# Fitting a minibinder to a mixed aromatic and acidic surface

Oily side chains tend to shed water when they meet a partner, while charged ones need something in return for losing it. The site considered here, on a pentapeptide repeat-containing protein from Dysgonomonas, poses both problems at once, with aromatic rings lying near loops rich in acidic and polar groups. The binder is a 71-residue minibinder that faces it with two helices.

Target sequence: MVIENKIISVLDCSDLEKESLVIKNSFIGKVDLAFTGFKTSSLTITGCVIGELFLHTTWFFQGFILENCTIQKSLDYQMGGHNKKPVIIKNNVFGDFVNFDDCQFDELLIVENNIFCKATNLLIDFHTNESNTFAKTSRINNNIGELSYNKQHYNSIEGGDVKWE

Starting binder: MTKEEREKKDLRHLEKAIEYYLEKKKKSKNPEEIDLIFVKKVYDLFFGGGYDYSEEFKKEFFKLIFEALKK

Predicted complex (target, then binder):
């Protein structure tokens, strides 16, 4: 199903339960798909402004595409992955911290051409099984911002005063 | 990552899903319906992707689910 030029207050599991969605050129207040596996459906969000994404333990077995979006607040993608198709995060602006704590990406992950205004922990390495795992060689290129920032040290910092290392 | 390391990580993820479920159950007017939804969602979450979990993982998985359903 294709949704285009809409204002969506909340996108939740009931919207994605039975069929794949493509959402284009819309405003989404919140995406809340936490603690759910999508066995048969995929999600594509393109050209959208999104308030907040809550994808904590969201397993997109059939893939997930987030592209050409502005995320005004946070993306919480803790304990994500377990995908059987690619996860693609391209050409986005993330206004707040992007949390990939404790992920397992079983298929291709693409993270390209994004702006992380407040950092992300995507590439942090704890040298333990709490570190993110990438079963395929990921494509992580041309991103602006810190990609290896420890979430436990993050304070919500307005503006672009996250220290680069 | 070894199979053992992956399964330890997946048990941590199950524990977080249980915490989330128990919070939803406390606020529900129909907690028995929440129990049924939870069991289906968690089963589909872990076994829907076709990963071949060990028998040890499966035993611990169901042990944790049954303990959660008692609350």
């Amino acid at each position: 199903m294709v949704i285009e030029n809409k204002i969506i207050s909340v996108l939740d599991c009931s919207d994605l339960e039975k069929e794949s969605l493509v959402i284009k050129n819309s405003f989404i207040g919140k995406v809340d798909l936490a603690f759910t596996g999508f066995k048969t459906s995929s999600l594509t969000i393109t050209g959208c402004v999104i308030g907040e994404l809550f994808l904590h333990t969201t397993w997109f077995f059939q893939g997930f595409i987030l592209e050409n979006c502005t995320i005004q607040k946070s993306l919480d993608y803790q304990m994500g992955g377990h995908n059987k198709k690619p996860v693609i995060i391209k050409n986005n602006v993330f206004g707040d911290f992007v949390n990939f704590d404790d992920c397992q990406f079983d298929e291709l992950l693409i993270v390209e051409n994004n702006i992380f205004c407040k950092a992300t922990n995507l590439l942090i390495d704890f040298h333990t099984n709490e570190s993110n795992t990438f079963a395929k060689t990921s494509r992580i290129n041309n991103n602006i911002g810190e990609l290896s920032y420890n979430k436990q040290h993050y304070n919500s910092i307005e503006g672009g005063d996250v220290k680069w290392e | 990552m070894t199979k053992e390391e992956r399964e330890k990580k997946d048990l941590r993820h199950l524990e977080k899903a249980i915490e989330y479920y128990l919070e939803k159950k406390k606020k529900s007017k129909n907690p028995e319906e929440i129990d049924l939804i939870f069991v289906k969602k968690v089963y589909d979450l872990f076994f829907g992707g076709g990963y071949d979990y060990s028998e040890e993982f499966k035993k611990e998985f169901f042990k944790l689910i049954f303990e959660a359903l008692k609350k």

Every structure and outcome here comes from computer prediction, with nothing measured in a lab. Each round alters the baseline, the best design so far. Swapped residues always belong to the binder, and the partners they touch belong to the target.

## Round 1: arginine in place of Lys9

Lys9, on the first helix, forms a salt bridge with the target's Asp102, rests against Gln104 and hydrogen-bonds to nearby backbone. Is the arginine variant predicted to bind better?

Prediction: No, about the same. Arginine keeps the bridge, loses the backbone bond to Asn129 and gains a bond to Thr133. Either long, positive side chain seems to serve, and lysine stays.

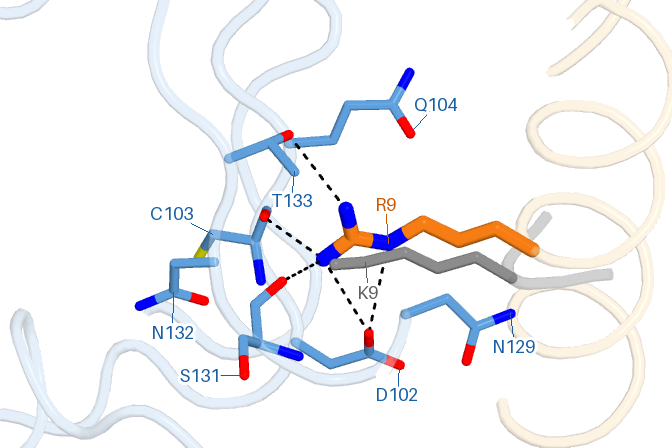
Arginine in place of Lys9 near Asp102 and Thr133, with the old side chain gray, the new one orange and target residues blue. Each close-up shows one of several predicted models, with close polar atoms joined by dashes; the description keeps to bonds found in a majority of the models.

## Round 2: arginine in place of Leu45

Leu45, on the second helix, lies against the target's Thr36 and Trp59. This swap would impair recognition: true?

Prediction: True, and severely. The model finds no convincing way to seat the binder, probably because a charged group fits poorly where leucine covers a nonpolar patch.

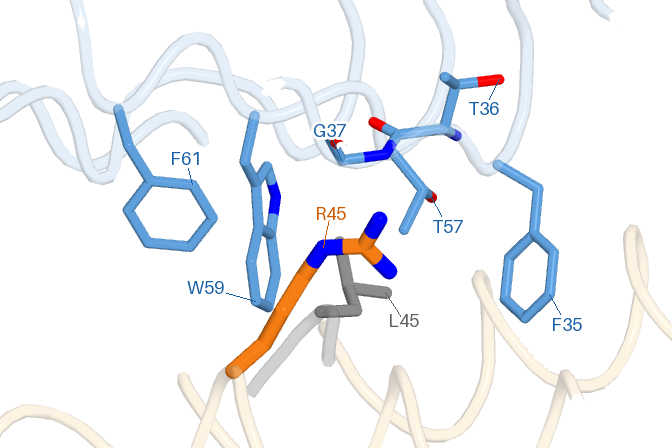
Arginine in place of Leu45, with the target's Thr36 and Trp59.

## Round 3: arginine in place of Lys9, serine in place of Gly49

Lys9 pairs with Asp102, and Gly49, in a loop, bonds through its backbone to the target's Lys84. Which way, if any, would these swaps move binding?

Prediction: Downward. Ser49 touches Phe61 but loses the Lys84 bond, and Arg9 no longer bridges to Asp102. Since arginine alone is neutral, suspicion falls on serine, which may restrict a backbone shape that glycine allows.

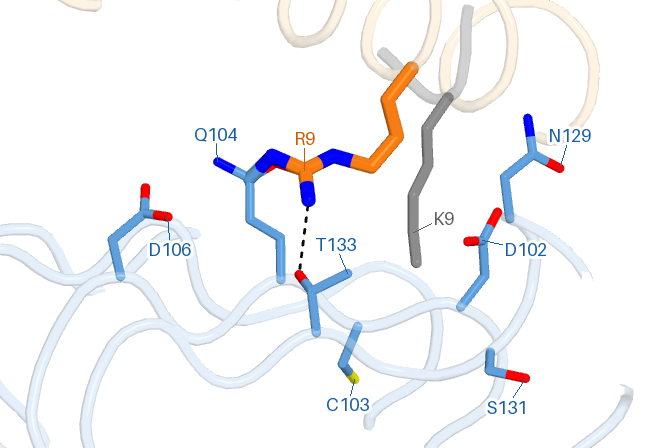
Arginine in place of Lys9, with the target's Asp102, Gln104 and Thr133.

## Round 4: asparagine in place of Arg6

Arg6, early in the first helix, bridges to the target's Asp106 and hydrogen-bonds to His82. Does asparagine improve binding, or is it a liability?

Prediction: It's a liability. Asn6 bonds to Gln104 instead, apparently a poor trade for a charge pair.

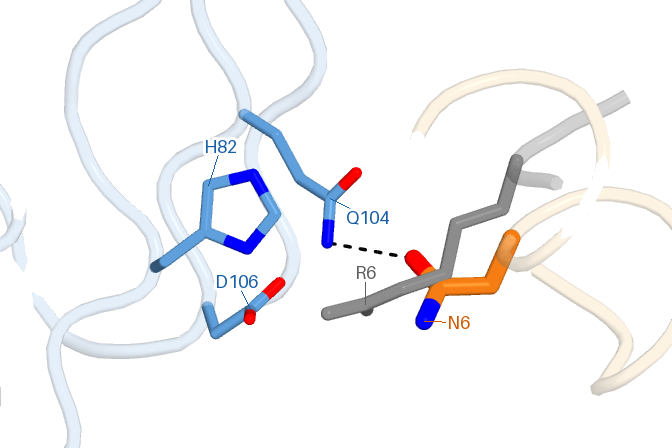
Asparagine in place of Arg6, with the target's His82, Gln104 and Asp106.

## Round 5: phenylalanine in place of Tyr20, lysine in place of Glu33

Tyr20, on the first helix, leans on the target's Phe35, while Glu33, on the second, has no lasting partner. Is this pair a help, a hindrance or neither?

Prediction: A help, and both swaps enter the baseline. Phe20 nestles among Phe35, Phe54, Ile157 and Trp164, and Lys33 meets Glu165. Dropping a hydroxyl may suit that oily cluster, and reversing a charge may suit the acidic neighbour, but the two effects can't be separated.

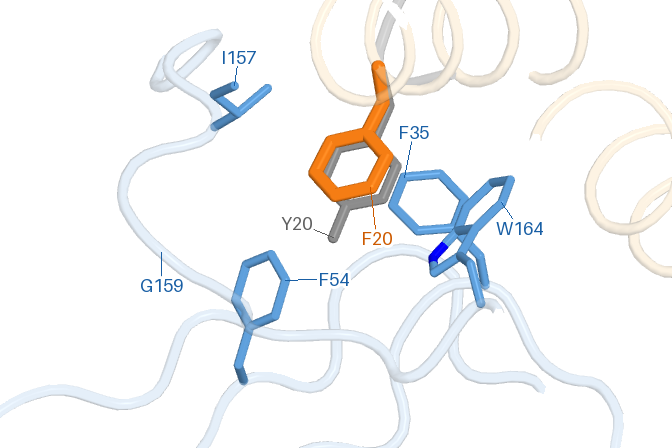
Phenylalanine in place of Tyr20 near Phe35, Phe54, Ile157 and Trp164, with the old binder laid onto the new pose.

## Round 6: aspartate in place of Lys16, methionine in place of Lys33

Lys16, on the first helix, lies on the target's Met79 and bridges to Asp101 and Asp102. Lys33 touches Glu165. Should we expect weaker binding?

Prediction: Yes, much weaker. Asp16 retains only Met79, and Met33 finds no steady partner. Setting an acid beside two acids is the likeliest cause, though neither swap is tested alone.

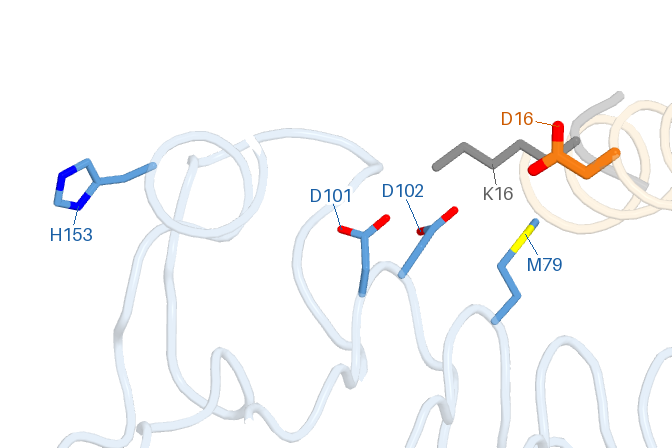
Aspartate in place of Lys16, with the target's Met79, Asp101 and Asp102.

## Round 7: aspartate in place of Glu5, lysine in place of Phe46

Glu5 only grazes the target's Asn129, while Phe46, on the second helix, sits against Trp59. Is this variant predicted to be the better binder?

Prediction: No, far worse, with no reliable placement on the target. Trading a ring for a charge beside Trp59 looks more damaging than shortening a peripheral acid.

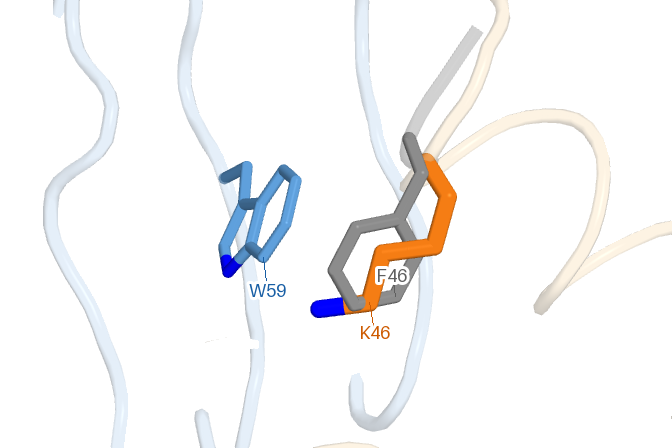
Lysine in place of Phe46, with the target's Trp59.

## Round 8: leucine in place of Arg6

Arg6 still pairs with the target's Asp106. Leucine here would impair recognition: true?

Prediction: True, recognition suffers. Leu6 settles against Gln104, and the binder's Tyr51 picks up His82 and Asp106, without making up the loss. Polar and oily replacements both fall short, suggesting that the charge matters.

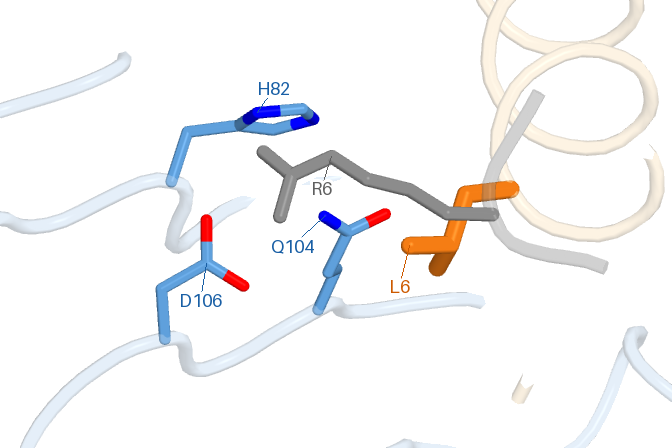
Leucine in place of Arg6, with the target's His82, Gln104 and Asp106.

## Round 9: tyrosine in place of Phe46, aspartate in place of Gly50

Phe46 contacts the target's Trp59, and Gly50, in the loop, has no regular partner. In what direction would these swaps move binding?

Prediction: Downward. Tyr46 stays on Trp59 and Asp50 gains a salt bridge to Lys84, but the binder's Gly49 loses its backbone bond to that lysine. The new bridge may come at the cost of the loop's shape.

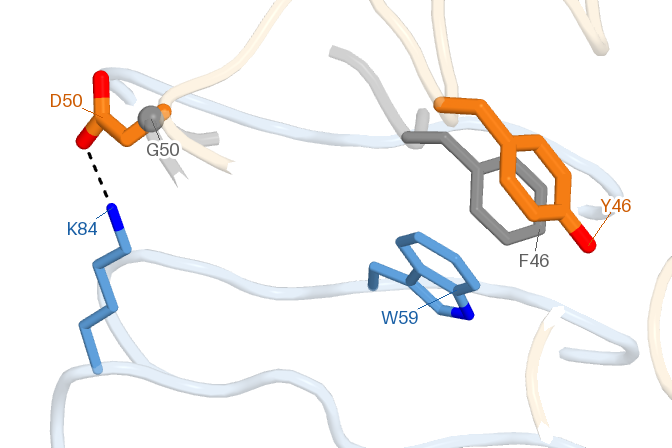
Tyrosine in place of Phe46 and aspartate in place of Gly50, with the target's Trp59 and Lys84.

## Round 10: tryptophan in place of Phe20, leucine in place of Phe38

Phe20 sits in the target's oily cluster, and Phe38, on the second helix, touches Trp164. Is this pair an improvement or a liability?

Prediction: Neither, so the baseline stands. Trp20 keeps only Phe35, and Leu38 loses touch with the target. The contacts don't explain why so much can go at no clear cost.

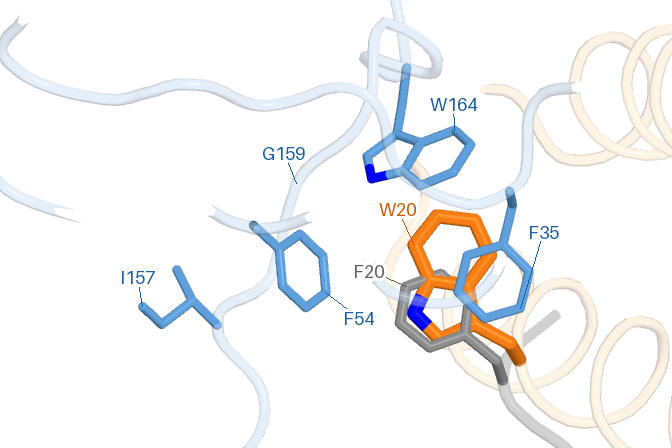
Tryptophan in place of Phe20, with the target's Phe35, Phe54, Ile157 and Trp164.

## Round 11: arginine in place of Phe38

Phe38 rests on the target's Trp164. What is the verdict on arginine here: help, hindrance or neither?

Prediction: Neither, really, and phenylalanine stays. Arg38 makes no lasting contact, so this position may lie at the rim, where a charge can face water. The binder's Lys16 also loses its bridges without an evident penalty.

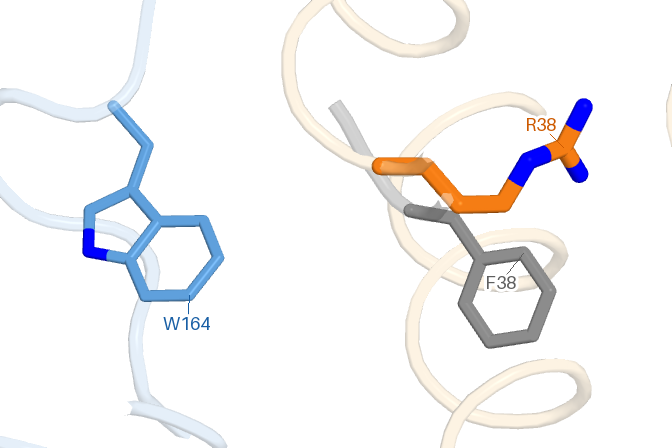
Arginine in place of Phe38, with the target's Trp164.

## Round 12: serine in place of Glu5, leucine in place of Lys33

Glu5 brushes the target's Asn129, and Lys33 touches Glu165. Would one anticipate weaker binding?

Prediction: No, comparable binding, and neither swap is kept. Ser5 makes a backbone bond to Asn129, while Leu33 has no steady partner. Lys33's contact appears dispensable.

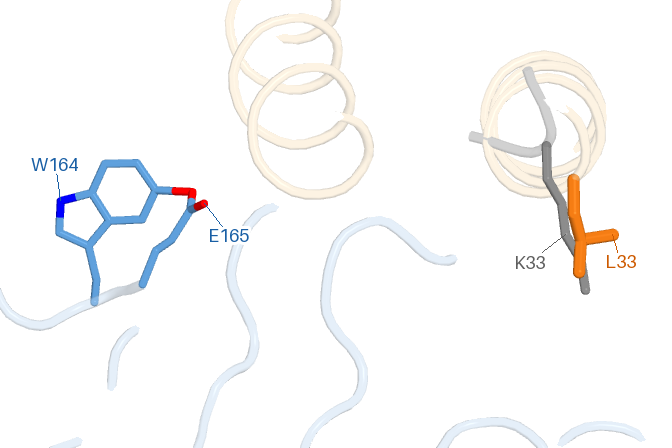
Leucine in place of Lys33, with the target's Trp164 and Glu165.

## Round 13: glutamate in place of Lys16, arginine in place of Lys33

Lys16 bridges to the target's Asp101 and Asp102, and Lys33 meets Glu165. Is this variant predicted to bind better?

Prediction: No, far worse. Arg33 preserves the Glu165 contact, but Glu16 brings its negative charge close to Asp102. Because Lys16's bridges lapse harmlessly in other rounds, repulsion seems a better explanation than their loss.

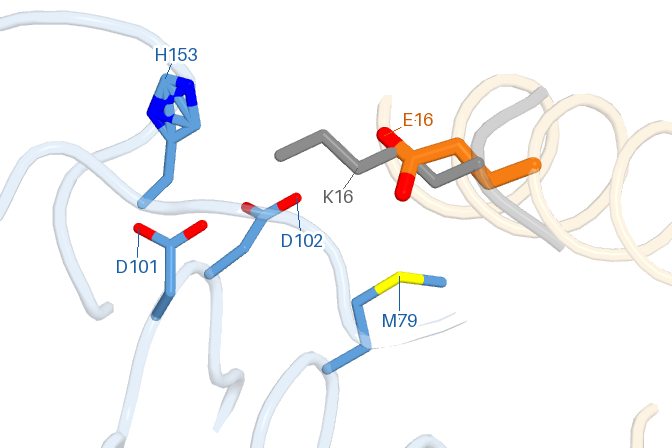
Glutamate in place of Lys16, with the target's Met79, Asp101 and Asp102.

## Round 14: tyrosine in place of Arg12, lysine in place of Leu45

Arg12, on the first helix, bridges to the target's Asp102 and touches Asn129 and Glu130. Leu45 covers Phe35, Thr36, Thr57 and Trp59. These swaps would impair recognition: true?

Prediction: True, drastically, and no trustworthy complex emerges. A charge at position 45 could be enough, as round 2 suggests, leaving the tyrosine's effect unknown.

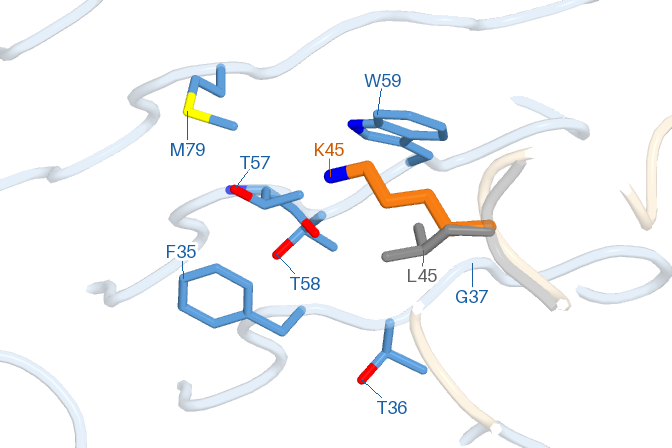
Lysine in place of Leu45 near Phe35, Thr36, Thr57 and Trp59, with the variant laid onto the earlier design's pose.

## Round 15: asparagine in place of Asp10

Asp10, on the first helix, makes only glancing contact with the target's His82 and Gln104. Which way, if any, would asparagine move binding?

Prediction: Upward, and Asn10 joins the baseline. Its own contacts stay faint, though the binder's His13 now packs against His82 and its Lys24 bridges to Asp161. Removing a negative charge near an acidic surface may be the benefit.

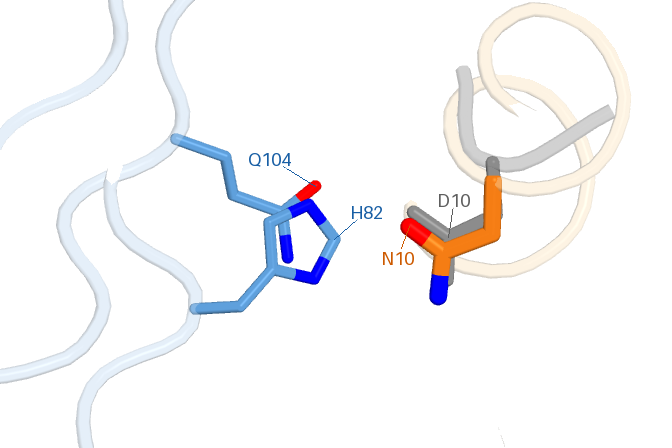
Asparagine in place of Asp10, with the target's His82 and Gln104.

## Round 16: glutamate in place of Lys24, arginine in place of Phe46

Lys24, on the first helix, bridges to the target's Asp161, bonds to Gly160's backbone and touches Trp164. Phe46 lies on Trp59. Improvement or liability?

Prediction: A serious liability. Both new residues still reach their tryptophans, but Glu24 loses the polar links. Either the reversed charge or the missing ring could be responsible.

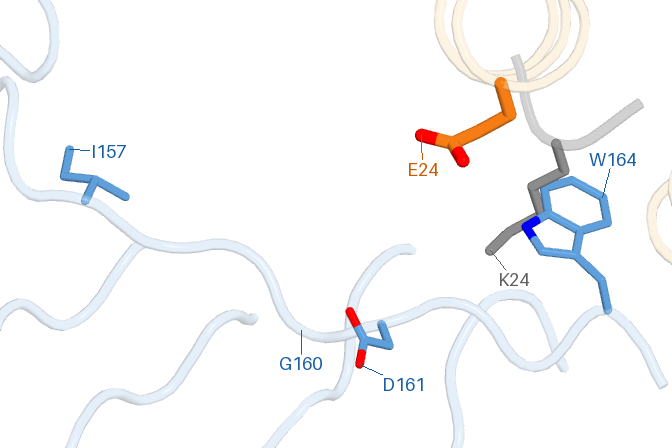
Glutamate in place of Lys24, with the target's Gly160, Asp161 and Trp164.

## Round 17: glutamine in place of Ala17

Ala17, midway along the first helix, sits against the target's Phe35. Is glutamine a help, a hindrance or neither?

Prediction: A large hindrance. Gln17 adds a hydrogen bond to Thr57, yet the binder's Lys9 and Arg12 each lose a bond to the target's backbone. The bigger side chain probably nudges the helix out of position.

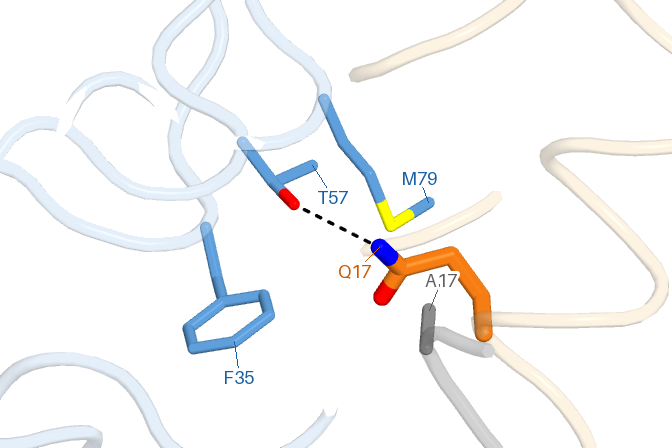
Glutamine in place of Ala17, with the target's Phe35, Thr57 and Met79.

## Round 18: glutamine in place of His13, tyrosine in place of Phe46

His13, on the first helix, touches the target's Met79 and hydrogen-bonds to His82 and Asp102. Phe46 rests on Trp59. Should we expect weaker binding?

Prediction: No, better binding, and both swaps are carried forward. Gln13 keeps Met79, the His82 bond and the bond to Asp102's backbone, Tyr46 keeps Trp59, and the binder's Asn10 now bonds to Gln104. A flexible amide may fit more easily than histidine's ring, though neither swap can claim sole credit.

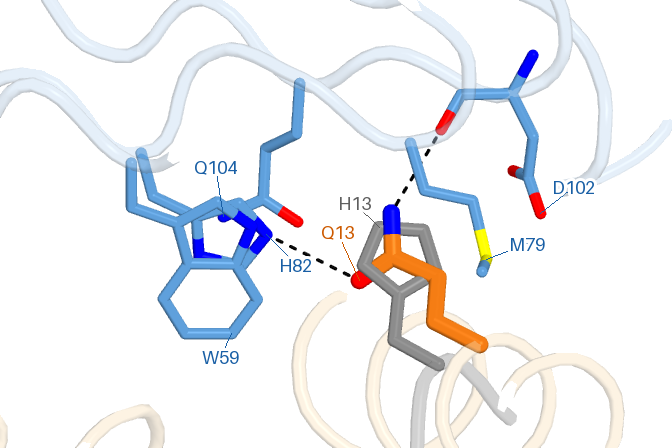
Glutamine in place of His13, with the target's Met79, His82 and Asp102.

## Round 19: asparagine in place of Gln13, isoleucine in place of Lys41

Gln13 links the target's His82 and Asp102. Lys41, on the second helix, lies along Phe35 and Trp164 and bonds to Thr36. Is this variant predicted to bind better?

Prediction: No, far worse, and the model cannot place it with confidence. Asparagine may be too short for glutamine's partners, and isoleucine's side chain cannot hydrogen-bond to Thr36. Either could matter.

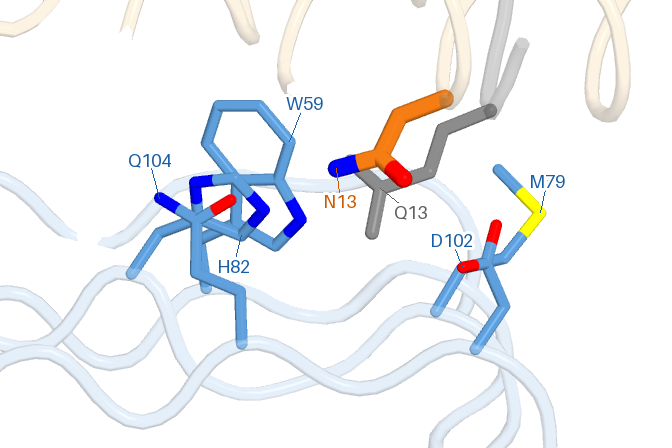
Asparagine in place of Gln13, with the target's Met79, His82 and Asp102.

## What this target wants

The best design comes from round 18 and carries Asn10, Gln13, Phe20, Lys33 and Tyr46. Its modelled interface is confident, and it is predicted to bind far better than the start.

Final binder: MTKEEREKKNLRQLEKAIEFYLEKKKKSKNPEKIDLIFVKKVYDLYFGGGYDYSEEFKKEFFKLIFEALKK

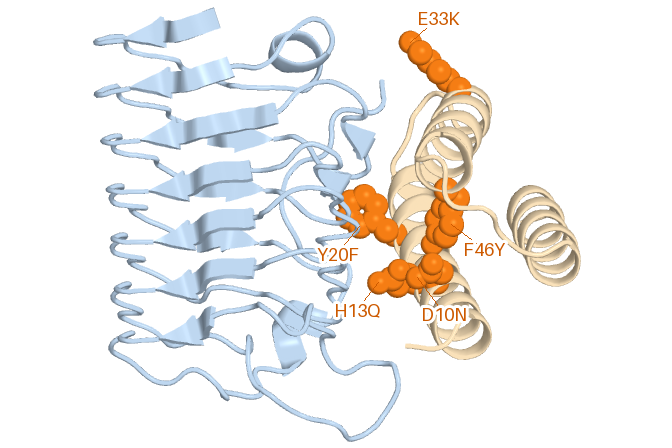
The whole final complex, with the target pale blue, the binder pale orange and side chains that differ from the start as orange spheres.

Along the first helix, the predictions favor positive side chains at binder positions 6, 9, 12 and 16, facing the target's Asp101, Asp102 and Asp106. They prefer a neutral amide to an acid at 10, and the best design uses glutamine at 13 to reach His82 and Asp102.

Against the target's Phe35, Trp59 and Trp164, they favor small Ala17, an aromatic ring at 20, nonpolar Leu45 and phenylalanine or tyrosine at 46. Lys24, Lys41 and the loop glycines 49 and 50 look worth keeping, although each is changed only alongside another swap. Binder positions 5, 33 and 38 appear more forgiving.

The predictions argue against acids at 16, positive charges at 45 or 46, and a bulky polar group at 17. A new hydrogen bond or salt bridge is not enough on its own, since several variants gain one and are still predicted to bind less well.